# Fitting a minibinder to a Rhizobium immunity protein

A tryptophan juts from a helix of our target, a contact-dependent growth inhibition system immunity protein from Rhizobium. With a nearby leucine and proline it forms a greasy patch, flanked by polar side chains and a stretch of strand. The binder has 66 residues. All structures and binding outcomes here are computed, not measured, and may be mistaken.

Target: MSNDIVHIPACHVYRNKKFISVKTMSGYRLRLGDFRAGEKRFPPDVGHDQLGEAVIEALAKSRQVSPEEDPELWDNKKHAARYVAWIQDIMETFGFRTKSLMLKGMVLCSVECSDNNIVMKPTKRSRGDGFEGTLRREKDYVIIPKDSSNEDIGANLRVALSRCFG

Starting binder: MSSSDSNIDLYNGSLVLNYLEKLAKEKYPDLSDDEAEKVVLKFFSKPSSSTESIVTQFLKFIKKLR

In silico complex, binder last:
Amino acid sequence: MSNDIVHIPACHVYRNKKFISVKTMSGYRLRLGDFRAGEKRFPPDVGHDQLGEAVIEALAKSRQVSPEEDPELWDNKKHAARYVAWIQDIMETFGFRTKSLMLKGMVLCSVECSDNNIVMKPTKRSRGDGFEGTLRREKDYVIIPKDSSNEDIGANLRVALSRCFG
Amino acid sequence: MSSSDSNIDLYNGSLVLNYLEKLAKEKYPDLSDDEAEKVVLKFFSKPSSSTESIVTQFLKFIKKLR
Repeated sequence: MSNDIVHIPACHVYRNKKFISVKTMSGYRLRLGDFRAGEKRFPPDVGHDQLGEAVIEALAKSRQVSPEEDPELWDNKKHAARYVAWIQDIMETFGFRTKSLMLKGMVLCSVECSDNNIVMKPTKRSRGDGFEGTLRREKDYVIIPKDSSNEDIGANLRVALSRCFG
Repeated sequence: MSSSDSNIDLYNGSLVLNYLEKLAKEKYPDLSDDEAEKVVLKFFSKPSSSTESIVTQFLKFIKKLR
């Protein structure tokens, strides 16, 4: 079933004042944080090479899996619990006193590997915990060749992040 | 995503799942939380070539559920 549609590997990159997080995204027709693939965290001044390496690794772990193929990934109660745990772990690790302070200024860039390109899609904060596309939509995308160096990926990801609104 | 259609945030899949479960329970108030979740997962188990928004596709899906 899920093999009928071409897999588009994806990851999400979060950034605020205290950290950058690179998380693998998996699923089918809907992208979900892939708890099996893990997460890489960095200080906000991480070098481009390390950041690009994390993106490539996160994309390589991305899976196209349906609810029947991985029911635990799609279990929304478990997703809610993992999200709460993630928030708490971030707050504890980086010293945020509240969830609201952690999310203040948080930006998200969605990264996909489609065709022969890496496509970095900036977002803006929406209501609550959510993110949506920028007003300029695809005009804000950063698109680079799939075989770009880790340093180029990291540098261009920072350009994409600079187009986000927290 | 257009604010006039829905405030669904496709970049956070767990929020999308929550919203679709809410829509299912609004349409069929007798659904339990577990039943609503199963309806949403059944929707995502099917391949789709539609260019409509996920919310529009889901509303059509649950319209035919009963």

The tryptophan is the target's W74. The binder approaches its patch with helices 1 and 2, while an early loop runs beside the target's strands. Each candidate adds substitutions to the incumbent, the best design so far, and is compared with it.

## The helices around W74 and L30

The first candidate combines M1L, L15P and L17F. In the binder, M1 has no lasting contact, L15 grazes the target's G130, and L17 rests against the target's L30 and N76. By the model, this version is far less likely to bind, and it has no reliable placement. Proline may disrupt helix 1, or phenylalanine may crowd the interface.

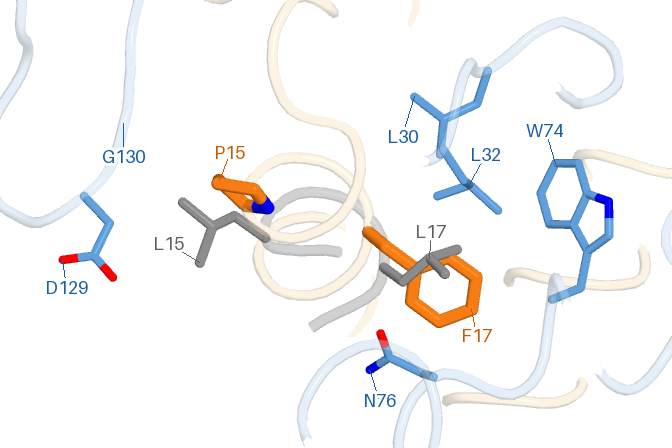
L17F and L15P near the target's L30, N76 and G130, with old side chains in gray, new ones in orange and target residues in blue. Here and below, any dashes link polar atoms that lie close in one sampled model; the discussion ignores those that don't recur across predictions.

Next come D34Y, F44M and P47N. The binder's D34 forms a salt bridge with the target's K77, F44 nestles among the target's R29, L30, P67 and W74, and P47 brushes the target's Y28. The set is expected to reduce affinity. Y34 finds no partner, N47 meets the target's D4, and the binder's S48 leaves R29. M44 keeps most of the patch but misses P67, so a flexible chain may fill this space less well than a ring.

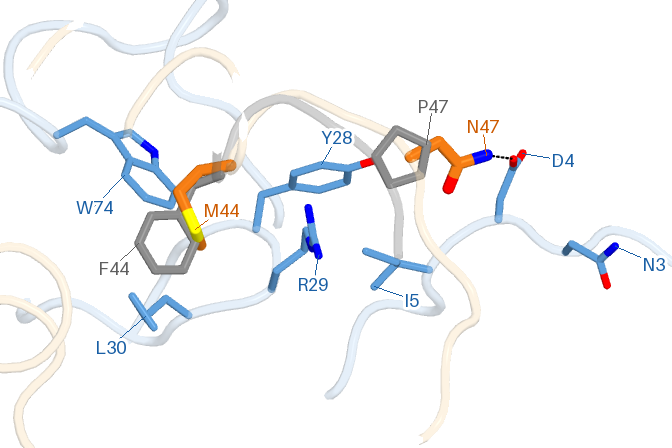
F44M and P47N with the target's D4, Y28, R29, L30 and W74.

S14A, F44H and S45K alter that same phenylalanine and two serines, of which S14 hydrogen-bonds to the target's N76 and S45 to its E68. Predicted affinity falls sharply, and the model cannot settle on a complex. Alanine lacks the hydroxyl and histidine is polar for a greasy patch, though neither effect is isolated.

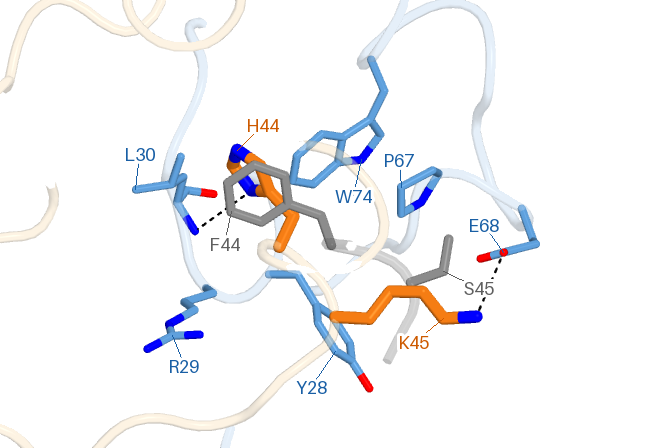
F44H and S45K beside the target's L30, P67, E68 and W74.

Y11K and G13R sit around the start of helix 1. The binder's Y11 lies against the target's L108, S110, T123 and E132, with a backbone hydrogen bond to its H12, while G13 skims the target's L30, R31 and L32. The model rates binding much less likely and offers no dependable arrangement. Lysine gives up a broad ring, and arginine may not fit where glycine did.

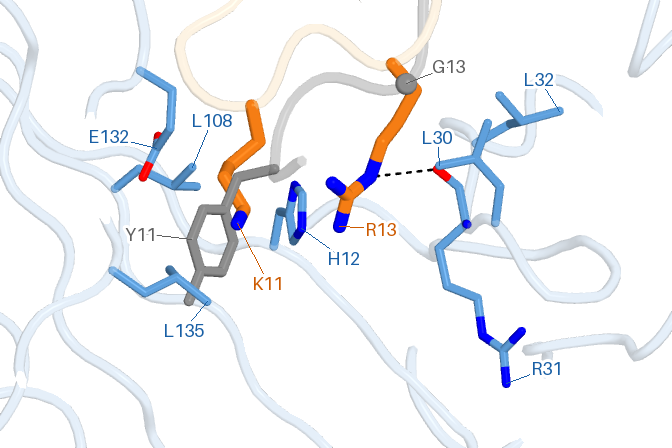
Y11K and G13R among the target's H12, L30, R31, L32, L108 and E132.

Another candidate carries M1R, L17A and Q57N. M1 is free of the target, L17 touches its L30 and N76, and Q57 in helix 3 hydrogen-bonds to its R29. A large loss of affinity is expected, with the binder's position left uncertain. Both interface side chains get shorter, plausibly leaving a gap at 17 and too little reach at 57.

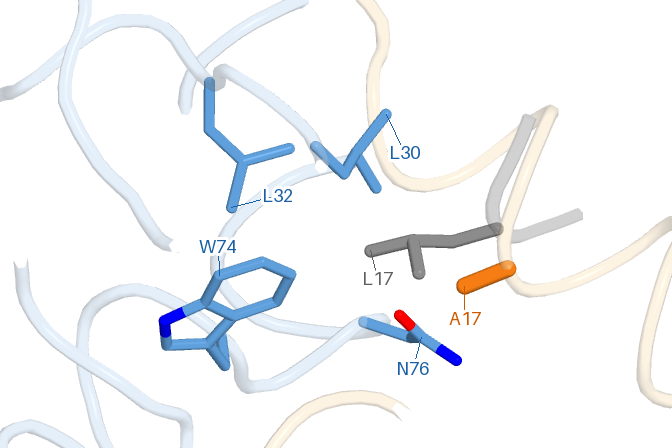
L17A facing the target's L30, L32, W74 and N76.

L41Y and F44W enlarge two helix 2 residues that contact the target's P67 and W74, and I54E changes one at the fringe of its R29. Together they make binding far less likely, by the model. Y41 keeps its contacts and adds hydrogen bonds to the target backbone at W74 and N76, while E54 still only grazes R29. W44 loses P67, which suggests a poorer fit for the larger ring, although a charge at 54 could also unsettle the binder.

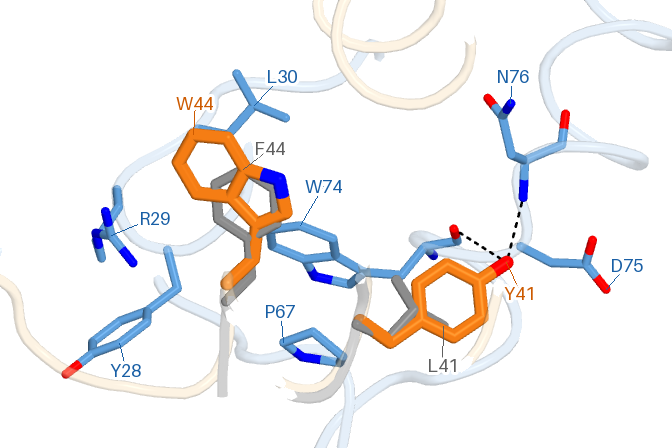
F44W and L41Y around the target's L30, P67, W74 and N76.

L17T, E37Q and F44K follow. The binder's L17 and F44 share the target's L30, while E37 hydrogen-bonds to the backbone of the target's N76 but sits near its like-charged D75. These substitutions are expected to reduce affinity greatly, and no convincing complex emerges. Any relief from neutralizing E37 is probably swamped by making two hydrophobic contacts polar.

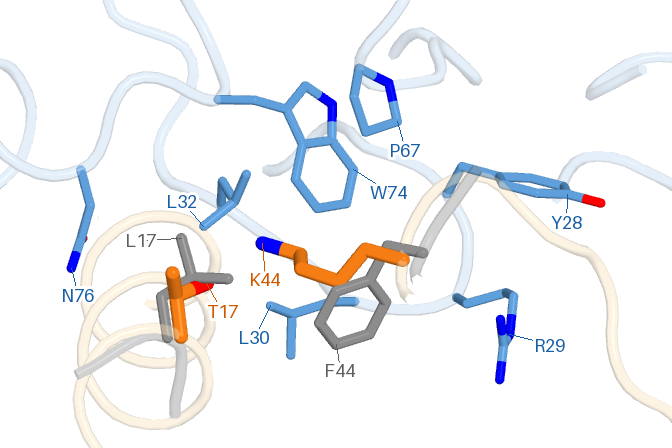
F44K and L17T, laid onto the earlier design's pose, near the target's L30, P67, W74 and N76.

## The interface edges and the early loop

The next set is L10Q, L15F and E37I. The binder's L10 has no regular partner, L15 lightly touches the target's G130, and E37 is the acid beside its D75. This candidate is more likely to bind, by the model, and becomes the incumbent with all three substitutions. None of the new side chains makes a lasting target contact, and the binder's D34 even loses its salt bridge to K77. Removing the repulsion with D75 is a plausible explanation, but it is not tested alone.

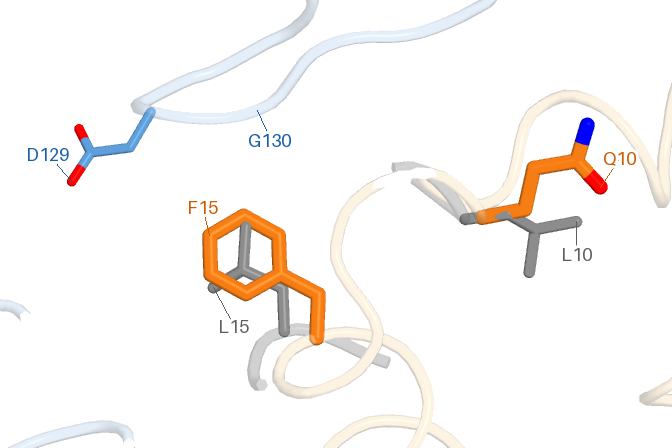
L10Q and L15F near the target's D129 and G130.

N12D, G13A and S45D are tried on this new incumbent. Its N12 has no stable contact, G13 makes a backbone hydrogen bond with the target's R31, and S45 bonds to the target's E68. Predicted affinity goes down. D12 brushes the target's H79, A13 presses against L30 and L32 in place of the R31 bond, and the binder's S14 loses its backbone bond to N76. D45 bonds to the target's S66 and the E68 backbone, but brings negative charge close to E68. That repulsion, or a nudge to helix 1, may outweigh the additions.

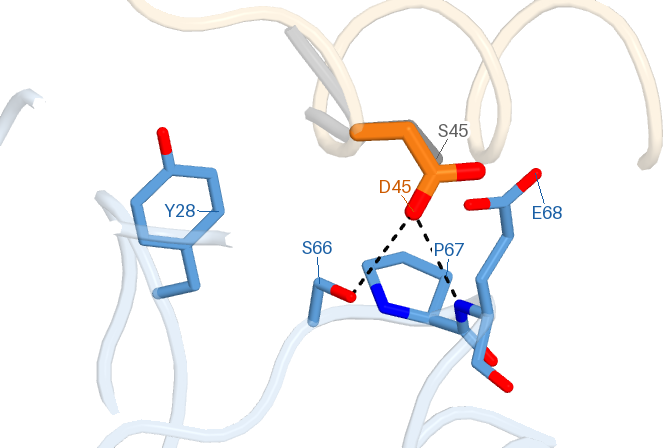
S45D beside the target's S66, P67 and E68.

D9E lengthens a loop residue that lies against the target's G130 and F131 and bonds to the F131 backbone. It comes with F15L, which restores leucine where phenylalanine has no firm contact. The pair is expected to enhance affinity, and both carry forward. E9 now pairs backbone to backbone with the target's G133, and Y11 does so with F131. The binder's Q10 settles against G130 and bonds to the F131 backbone, while L15 grazes D129 and G130. The loop seems to align better with the target's strand, though the credit cannot be split between the substitutions.

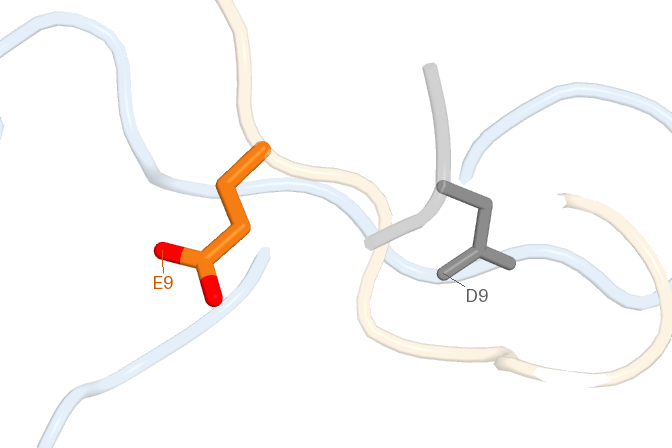
D9E, with the old binder laid onto the new pose and no target residue close enough to be drawn.

## The hydrophobic patch and its rim

F44L and S45E change neighbors on helix 2: the ring spanning the target's R29, L30, P67 and W74, and the serine bonded to its E68. By the model, binding becomes far less likely. L44 keeps only L30 and W74, and E45, despite new hydrogen bonds, sets an acid beside E68. The binder's E9 also ends up near the target's like-charged E112. Thinner packing and charge repulsion probably both contribute.

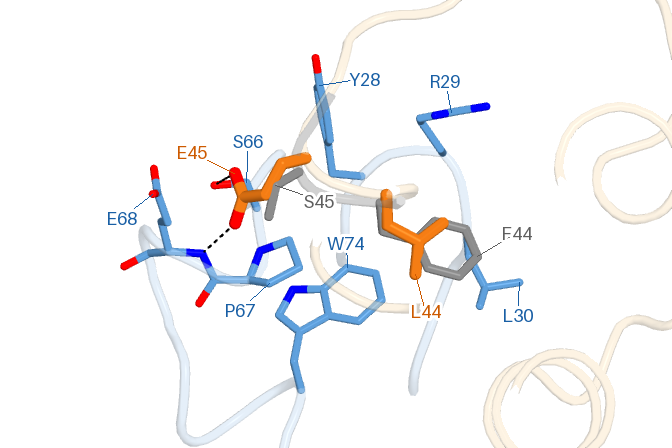
F44L and S45E with the target's R29, L30, P67, E68 and W74.

I8N and L17W come next. The incumbent's I8 leans on the target's E132, and its L17 now reaches L30, L32, W74 and N76. The expected result is much weaker affinity. N8 keeps E132 and adds a hydrogen bond to the target's R137, and W17 touches the same residues as leucine. The binder's S14, however, loses its bonds to N76, while its E21 gains one. The bulky indole may be shifting helix 1 from its seat.

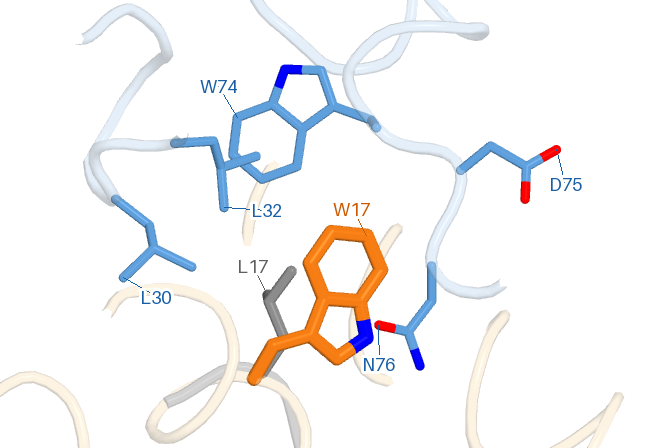
L17W against the target's L30, L32, W74 and N76.

F44K, K46I and I54A all replace binder residues near the target's R29. F44 covers it and the greasy patch, K46 bonds to it through the backbone, and I54 just reaches it. The model finds this candidate much less likely to bind and cannot place it with confidence. A charge in the hydrophobic patch is the likeliest cause, though the other changes may add to it.

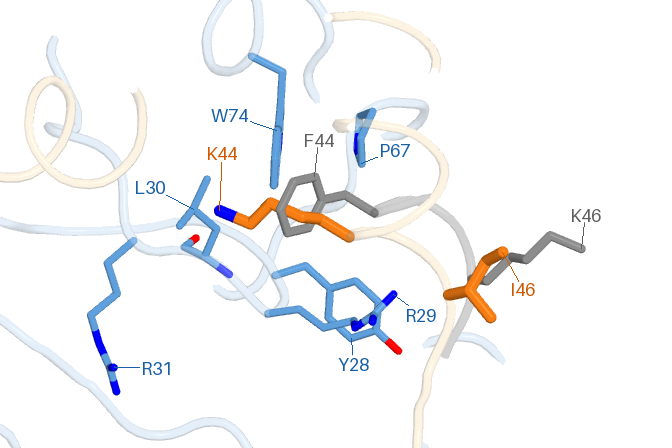
F44K and K46I, laid onto the earlier design's pose, near the target's R29, L30, P67 and W74.

L17K is paired with I54V, changing the leucine among the target's L30, L32, W74 and N76 and trimming the isoleucine at the edge of its R29. Predicted affinity drops steeply, with no trustworthy bound arrangement. The valine is a mild change, so the cost of burying lysine's charge seems the better explanation.

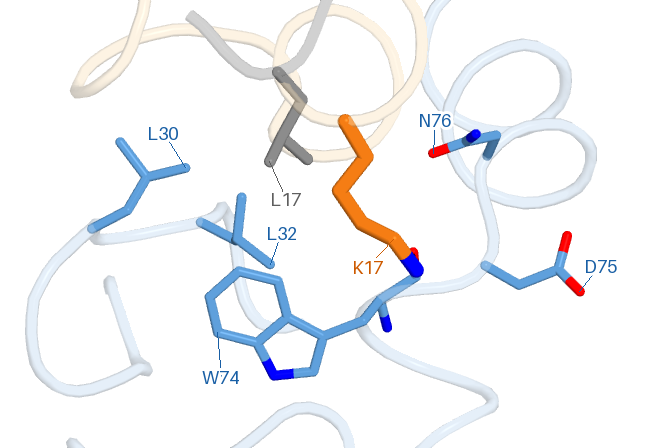
L17K amid the target's L30, L32, W74 and N76.

L41Y returns, now with S48A. The binder's L41 contacts the target's P67 and W74, and S48 sits against its R29. Affinity is expected to stay about the same, and the incumbent remains. Y41 again adds bonds to the backbone at W74 and N76, and A48 keeps R29, but the binder's S45 now touches E68 without a hydrogen bond. Tyrosine appears tolerated, which points to F44W or I54E for the earlier loss.

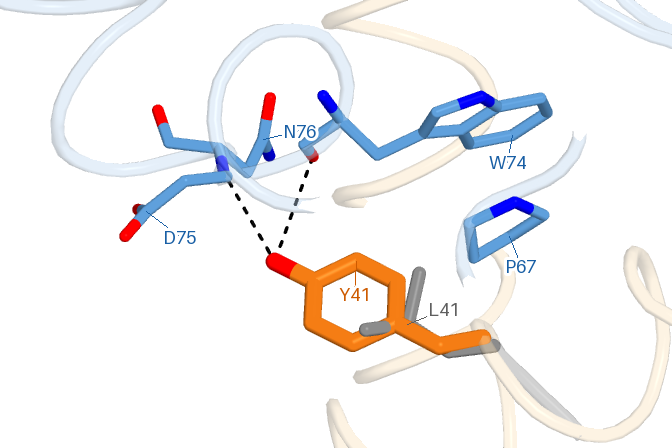
L41Y beside the target's P67, W74, D75 and N76.

## The loop along the target's strand

E9Q, Q10L and Q57M each alter a hydrogen-bonding residue. The binder's E9 pairs with the backbone of the target's G133, Q10 contacts G130 and bonds to F131, and Q57 bonds to R29. This combination is less likely to bind, by the model. Q9 keeps its backbone bond, but L10 and M57 make only glancing contacts, and the binder's N12 loses a bond to the backbone of the target's D129. Losing the amides at 10 and 57 may explain the decline.

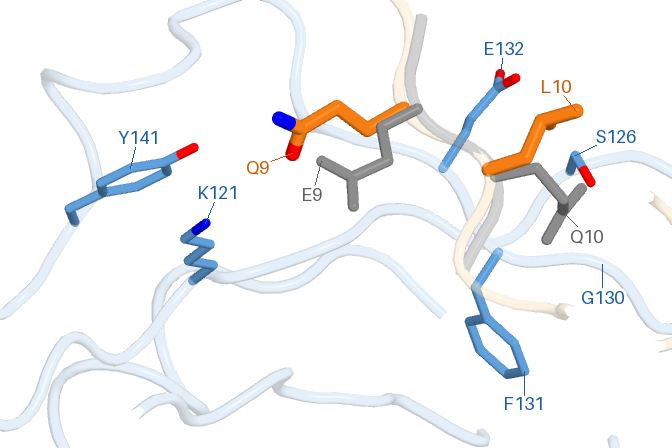
E9Q and Q10L near the target's G130, F131 and E132.

I8V and Q10A shorten the binder residues touching the target's E132, G130 and F131, while G13D adds a side chain beside its L30, R31 and L32. The trio is expected to reduce affinity substantially. V8 loses its contact and A10 hardly reaches F131. D13 bonds to the target's H79 and G33 backbone, but the binder's S14 loses a bond to N76 and L17 leaves W74. As with alanine, a side chain at 13 seems to displace helix 1, and the loop may loosen too.

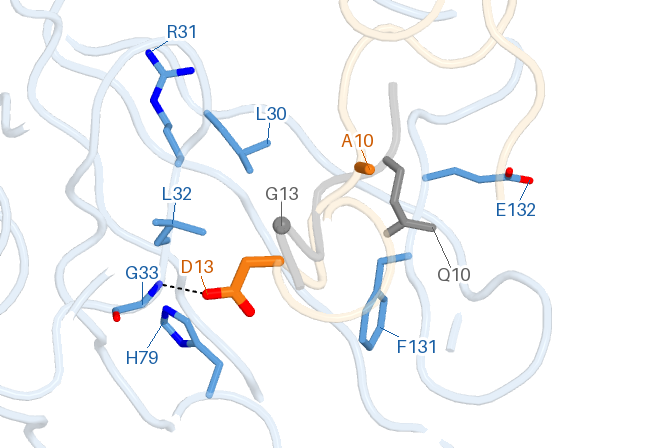
G13D and Q10A with the target's L32, G33, H79, F131 and E132.

## What the target asks of a binder

The best design overall comes from the D9E and F15L candidate, and differs from the start by D9E, L10Q and E37I. By the model it is far more likely to bind than the starting design, and its interface is confidently predicted.

Final binder: MSSSDSNIEQYNGSLVLNYLEKLAKEKYPDLSDDEAIKVVLKFFSKPSSSTESIVTQFLKFIKKLR

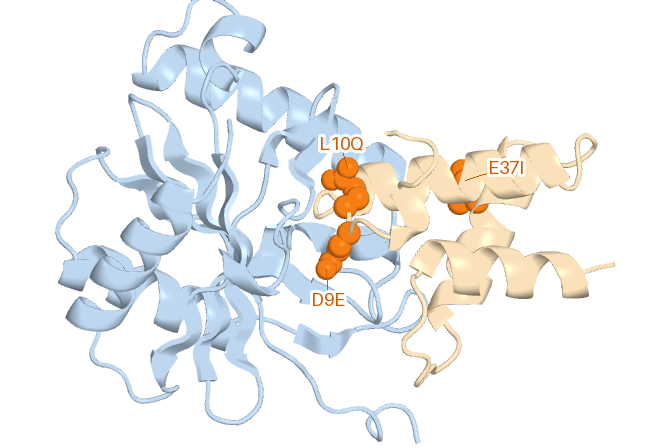
The final complex, with the target in pale blue, the binder in pale orange and the side chains that differ from the start as orange spheres.

The predictions favor a hydrophobic center of particular size: leucine at binder position 17 and phenylalanine at 44, covering the target's L30 and W74. Every candidate that replaces either fares worse, although always with other substitutions present. Position 41 appears to accept leucine or tyrosine.

Around that center, the predictions favor glycine at binder position 13, S14 and N18 bonding to the target's N76, serine at 45 beside its E68, and glutamine at 57 reaching its R29. In the early loop, they favor E9, Q10 and an aromatic Y11, supplying hydrogen bonds to the target backbone at F131 and G133.

The modelled results argue against charge or extra bulk at binder positions 17 and 44, and against acids facing the target's E68 or D75. They also discourage adding hydrogen bonds at the expense of helix 1's fit against N76 and W74.